# Mutating a nanobody against a YkgJ family cysteine cluster protein

The target is a YkgJ family cysteine cluster protein: MPFKCIQCGKCCKNTEMPLTMEDIRRITALGFKVDEFAIFNGYYWQLRNINGHCYFLNPKTNKCKIYPYRPIGCKIYPIIYIENIGVSVDSECPMAYTVTEKEIEEAAPILIRIIKEIEGEDEENN

The starting nanobody, numbered sequentially along its chain: EVQLLESGGGLVQPGGSLRLSCAASGFIISDNNVSWVRQAPGKGPEWVSGIRRRNGKTYYADSVQGRFTISRDNSKNTLYLQMNSLRAEDTAVYYCARPDLDRIGIPREDGLYASRGQGTLVTVSS

Structure prediction before any mutation:
Amino acid sequence: MPFKCIQCGKCCKNTEMPLTMEDIRRITALGFKVDEFAIFNGYYWQLRNINGHCYFLNPKTNKCKIYPYRPIGCKIYPIIYIENIGVSVDSECPMAYTVTEKEIEEAAPILIRIIKEIEGEDEENN
Amino acid sequence: EVQLLESGGGLVQPGGSLRLSCAASGFIISDNNVSWVRQAPGKGPEWVSGIRRRNGKTYYADSVQGRFTISRDNSKNTLYLQMNSLRAEDTAVYYCARPDLDRIGIPREDGLYASRGQGTLVTVSS
Repeated sequence: MPFKCIQCGKCCKNTEMPLTMEDIRRITALGFKVDEFAIFNGYYWQLRNINGHCYFLNPKTNKCKIYPYRPIGCKIYPIIYIENIGVSVDSECPMAYTVTEKEIEEAAPILIRIIKEIEGEDEENN
Repeated sequence: EVQLLESGGGLVQPGGSLRLSCAASGFIISDNNVSWVRQAPGKGPEWVSGIRRRNGKTYYADSVQGRFTISRDNSKNTLYLQMNSLRAEDTAVYYCARPDLDRIGIPREDGLYASRGQGTLVTVSS
């Protein structure tokens, strides 16, 4: 069955979700300041955690404040990339079992693009 | 077995200096991305500085740029952090770390910097 996020908030706890430049531009266009929602973790720009959860997670409701505009990595989660294994599904998501093979195939080129941007930004900006 | 041992922490006055050391075994520092990460009481880990494996270049968080200098001695397999112009906000336990970049964007209990030593405490206080 197609994947359906139930907005449980689990993946927003201790997030390390990368932000592409397009993610940053989209979110700042909503009125948020980069220094508030993003942090450079030494290797890539990621969502900032406040008190152990993503800046955008409402801890009382487990809802993302910017759900329709969330980073592309958040849109395709729980489909993930693991070095030396490839495209995989994160079993920590309670709805991971609903992910279809078609959804994995559609996410794979997006994941590879995110990884290339992260690696290219490190090499070019350094 | 990978081991990292930080030393050189202590109590210093604002404006003072300290030099931290990290002796590594079980891996070669020059073959890896390596970083200094700090954790203040009640806060999550904050990346401070790193050396990239691929180009050997050094990088710094905005909060320490111009005050801290990362270096390594490959013959001793040791990483250093020279900290000058110390401020109260630099008070933290400092860890040297080999980041786990096998997974990007996955929430995880130990995070990107799980491979780290026990840390060395730096207290900046009058």

All structures and binding outcomes here are computed predictions, with no measurements behind them.

## CDR3 beside target Glu16 and Asn41

The first variant is L112F. In CDR3, Leu112 touches target Asn41 and makes a backbone hydrogen bond to target Glu16. This variant is predicted to bind more strongly than the starting design and becomes the running best. Phe112 keeps both interactions and also lies against target Glu16 and Tyr43, so the broader ring probably covers this surface better. Other contacts shift too, including a new backbone hydrogen bond from binder Glu109 to target Asn14.

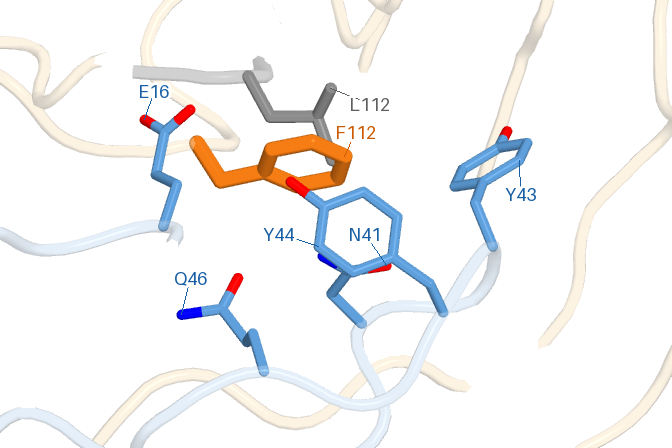
L112F, with the old side chain in gray, the new one in orange, and target Glu16, Asn41, Tyr43, Tyr44 and Gln46 in blue. Here and below, any dashes link polar atoms that lie close in one sampled model; the text follows the consensus of the predictions, so the two can differ.

F112Y adds a hydroxyl to that ring, which sits against target Glu16, Asn41 and Tyr43. As a variant of the running best, it is modelled as a far weaker binder, so Phe112 stays. No reliable bound arrangement emerges. Perhaps a site that accepts nonpolar leucine and phenylalanine has no room or partner for a hydroxyl.

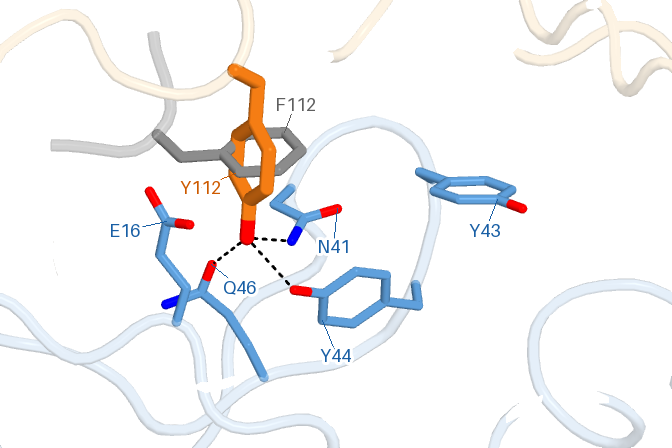
F112Y beside target Glu16, Asn41, Tyr43, Tyr44 and Gln46.

## Asparagines in CDR2 and CDR1

Consider N55G, at a CDR2 asparagine with no lasting target contact. It is predicted to worsen binding greatly and is dropped. The nanobody can no longer be placed with confidence, which the contacts do not explain. Glycine may loosen the loop that carries binder Arg52 and Arg54.

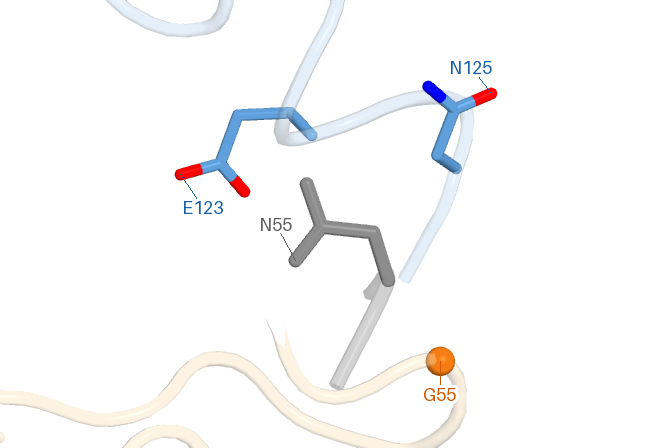
N55G with target Glu123 and Asn125.

N33D puts a charge on CDR1 Asn33, which rests against target Tyr43. This variant is expected to bind about as strongly as the running best and is not kept. Asp33 still touches Tyr43, suggesting that shape matters more here than charge. A salt bridge from binder Arg53 to target Glu83 disappears at no evident cost.

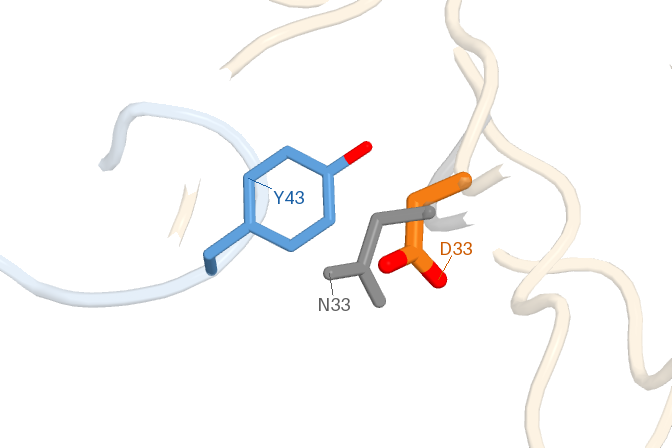
N33D beside target Tyr43.

## CDR3 near target Ile80 and Asn41

I106S replaces an isoleucine that leans on target Ile80 with a small polar residue. The result is a stronger predicted binder and the new running best. Ser106 hydrogen-bonds to target Asp90, binder Arg103 gains a salt bridge to the same aspartate, and binder Pro107 meets target Tyr77. Giving the carboxylate polar partners probably outweighs the lost hydrophobic contact.

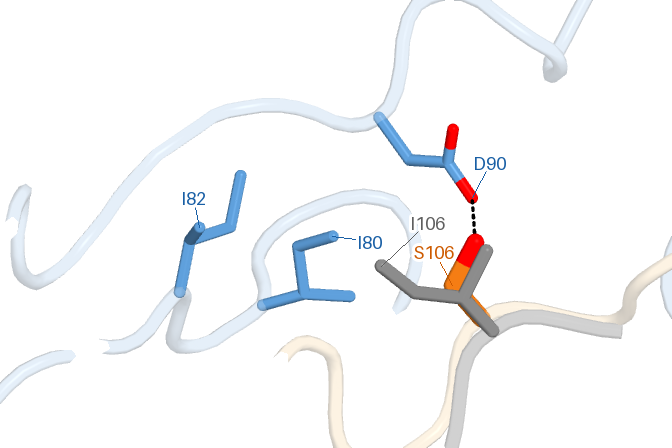
I106S with target Ile80, Ile82 and Asp90.

Now take Y113F. Binder Tyr113 touches target Asn41 and hydrogen-bonds to its backbone. Removing the hydroxyl sharply worsens computed binding, so tyrosine stays. There is no dependable complex to inspect, but the likely cause is that phenylalanine cannot make this bond.

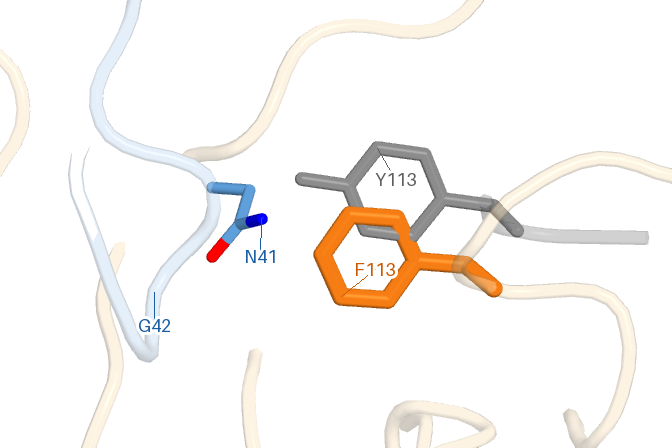
Y113F beside target Asn41 and Gly42.

G105F places a large ring at binder Gly105, which only grazes target Glu16, Met17, Pro18 and Tyr77. This variant is predicted to bind more strongly than the running best and is carried forward. Phe105 contacts target Met17 and Pro18 in a loop, Ile80 and Tyr81 in a strand, and the helical Leu111, Ile114 and Ile115. It appears to fill a hydrophobic pocket that glycine leaves empty. Binder Arg108 also gains a main-chain hydrogen bond with target Asn14, while binder Pro107 loses target Tyr77.

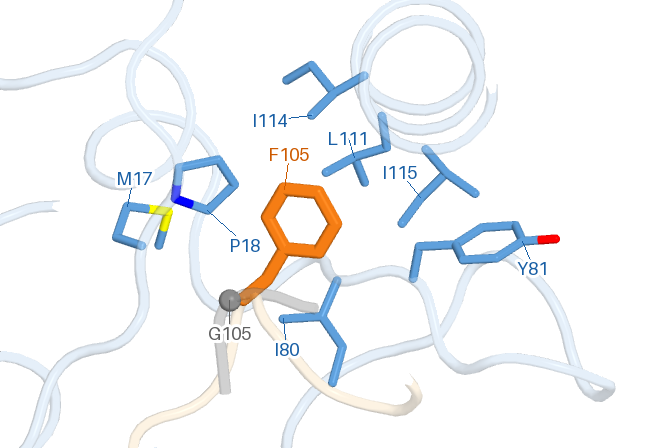
G105F among target Met17, Pro18, Ile80, Tyr81, Leu111, Ile114 and Ile115.

Y113L swaps the tyrosine bonded to the backbone of target Asn41 for a shorter aliphatic residue. As a variant of the running best, it is a far weaker binder in the predictions and is discarded. Leu113 makes no persistent contact, binder Trp47 loses target Phe40, and the hydrogen bond from binder Arg52 moves from target Gly42 to Tyr43. Both replacements at 113 lack the hydroxyl, which supports its role as an anchor.

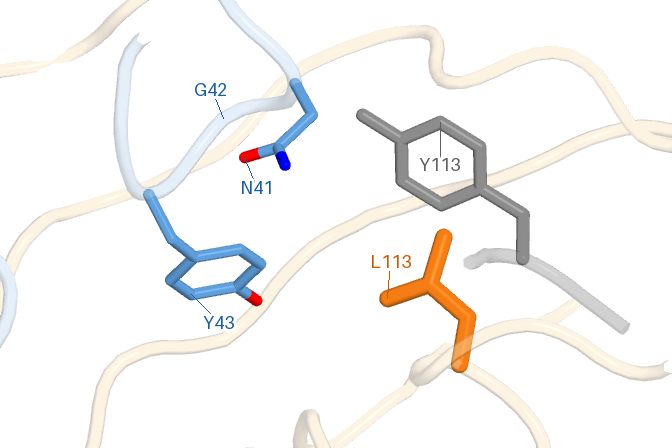
Y113L with target Asn41, Gly42 and Tyr43.

## CDR2 and CDR3 around target Glu83, Tyr43 and Tyr44

Consider R53K, at the CDR2 arginine that forms a salt bridge with target Glu83. It tends to leave predicted binding alone, and Arg53 is retained. Lys53 has no regular partner, so this bridge again seems to contribute little.

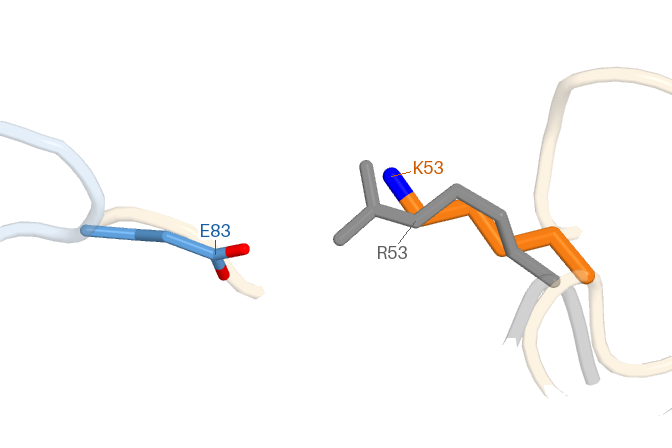
R53K with target Glu83.

I51Y enlarges binder Ile51, which only brushes target Tyr43. The variant is computed to bind about as well as the running best and is set aside. Tyr51 makes a backbone hydrogen bond to Tyr43, and binder Arg54 gains a salt bridge with target Asp122. The contacts do not explain why these additions bring no benefit.

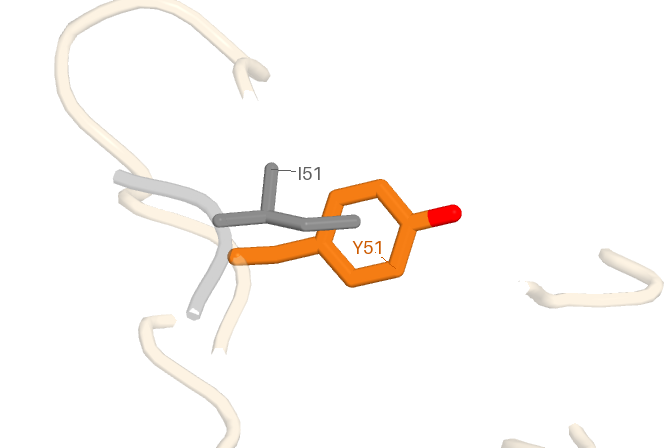
I51Y, with no target residue near enough to be drawn.

D102A removes a negative charge close to target Glu83, which binder Asp102 touches and pairs with through a main-chain hydrogen bond. It is modelled as a roughly equally effective binder, so Asp102 stays. Ala102 preserves the main-chain bond. Any relief of repulsion may be small, or offset by the lost packing.

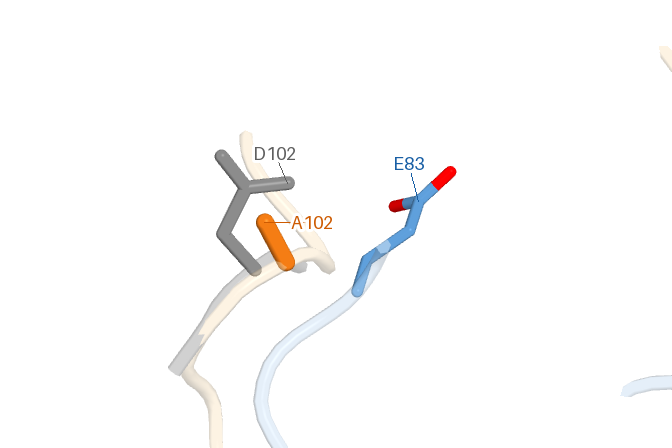
D102A beside target Glu83.

Next comes I104L, at a CDR3 isoleucine lying against target Pro18 and Tyr44. It improves predicted binding and joins the running best. Leu104 gives up Pro18, keeps Tyr44 and gains a main-chain hydrogen bond with target Tyr81. Binder Leu101, Ser106 and Pro107 now meet target Tyr44, Ile80 and Tyr77 respectively, although Ser106 loses its bond to target Asp90. Moving the side-chain branch away from the backbone may let the loop settle against the target strand.

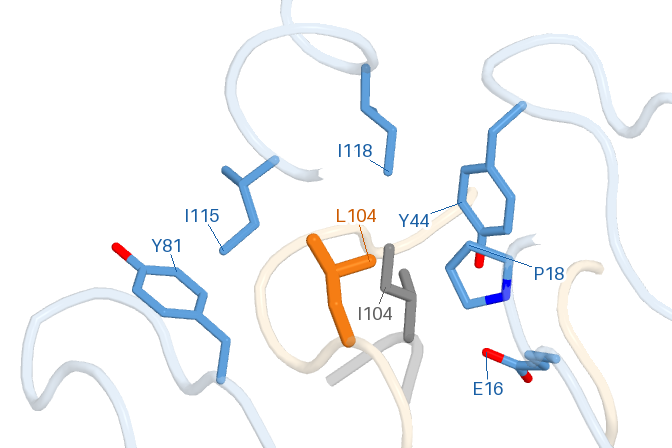
I104L among target Glu16, Pro18, Tyr44, Tyr81, Ile115 and Ile118.

## Target Tyr43 and the acidic tail

S35W introduces bulk at CDR1 Ser35, which hydrogen-bonds to target Tyr43. This variant is predicted to bind far more weakly than the running best and is dropped. Trp35 touches target Gly42 and Tyr43, but the hydrogen bond is gone, and binder Pro99 and Leu101 lose target Tyr43 and Tyr44 respectively. The indole probably crowds this target loop out of position.

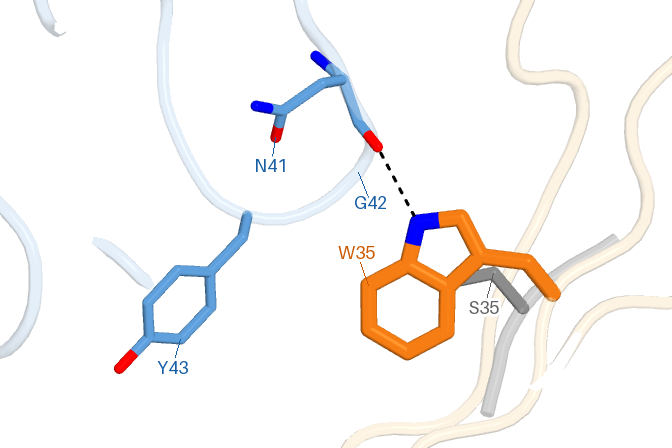
S35W beside target Asn41, Gly42 and Tyr43.

R54N shortens binder Arg54, which lies along target Glu119 and hydrogen-bonds to its backbone. As a variant of the running best, it is expected to be about equally effective, and it is not adopted. Asn54 scarcely reaches Glu119, suggesting that this contact is dispensable.

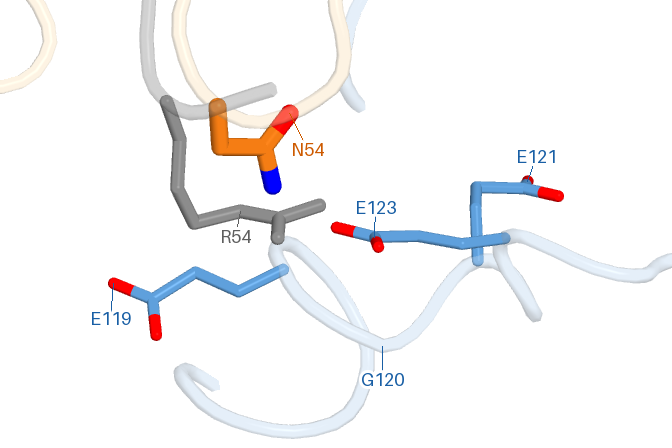
R54N with target Glu119, Gly120, Glu121 and Glu123.

Consider R52F, where binder Arg52 rests on target Tyr43 and hydrogen-bonds to the backbone of target Gly42. It worsens predicted binding, so arginine stays. Phe52 touches target Tyr43 and Asp122, and binder Lys57 reaches target Asn126. These contacts apparently cannot replace the hydrogen bond, or perhaps the positive charge near the acidic tail.

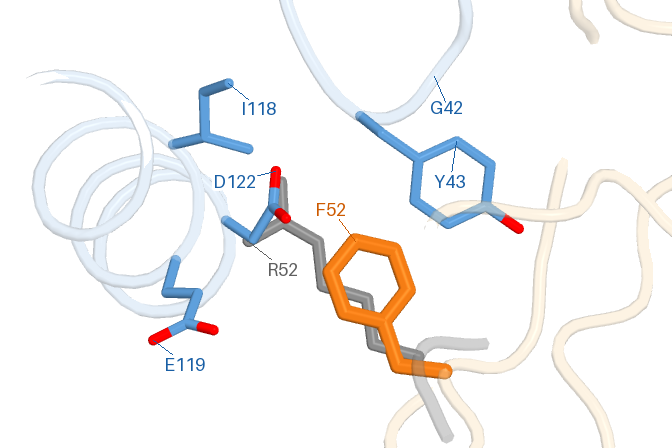
R52F with target Gly42, Tyr43, Ile118, Glu119 and Asp122.

## The whole interface

The overall best design is L112F+I106S+G105F+I104L, which has a confidently modelled interface and is predicted to bind far more strongly than the start.

Its sequence: EVQLLESGGGLVQPGGSLRLSCAASGFIISDNNVSWVRQAPGKGPEWVSGIRRRNGKTYYADSVQGRFTISRDNSKNTLYLQMNSLRAEDTAVYYCARPDLDRLFSPREDGFYASRGQGTLVTVSS

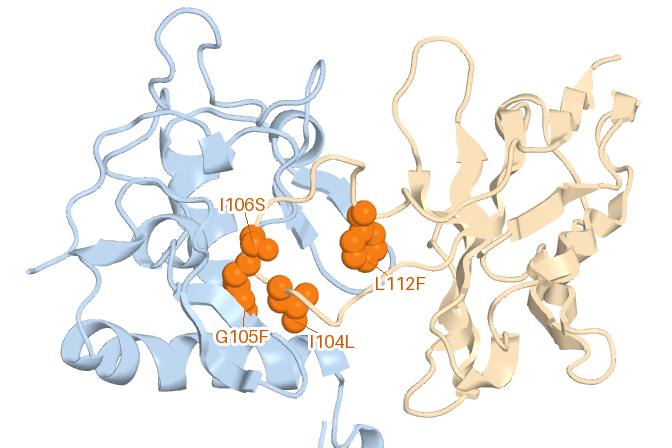
The final complex, with the target in pale blue, the binder in pale orange and the mutated side chains as orange spheres.

The predictions favor a CDR3 that fits the target's nonpolar surfaces: phenylalanine at 105 for the pocket between target Met17, Ile80 and Ile115, leucine at 104 against target Tyr44, and phenylalanine at 112 beside target Glu16 and Tyr43. At 106 they prefer a small polar serine to isoleucine, although its hydrogen bond does not persist in the final design.

Along the target loop from Asn41 to Tyr43, they favor keeping the hydrogen-bonding side chains of binder Ser35, Arg52 and Tyr113. Binder positions 33, 51, 53, 54 and 102 each tolerate the one substitution tried, without predicted gain. The changes to avoid, on these predictions, are a bulky residue at 35, phenylalanine at 52, glycine at 55, an added hydroxyl at 112 and loss of the hydroxyl at 113.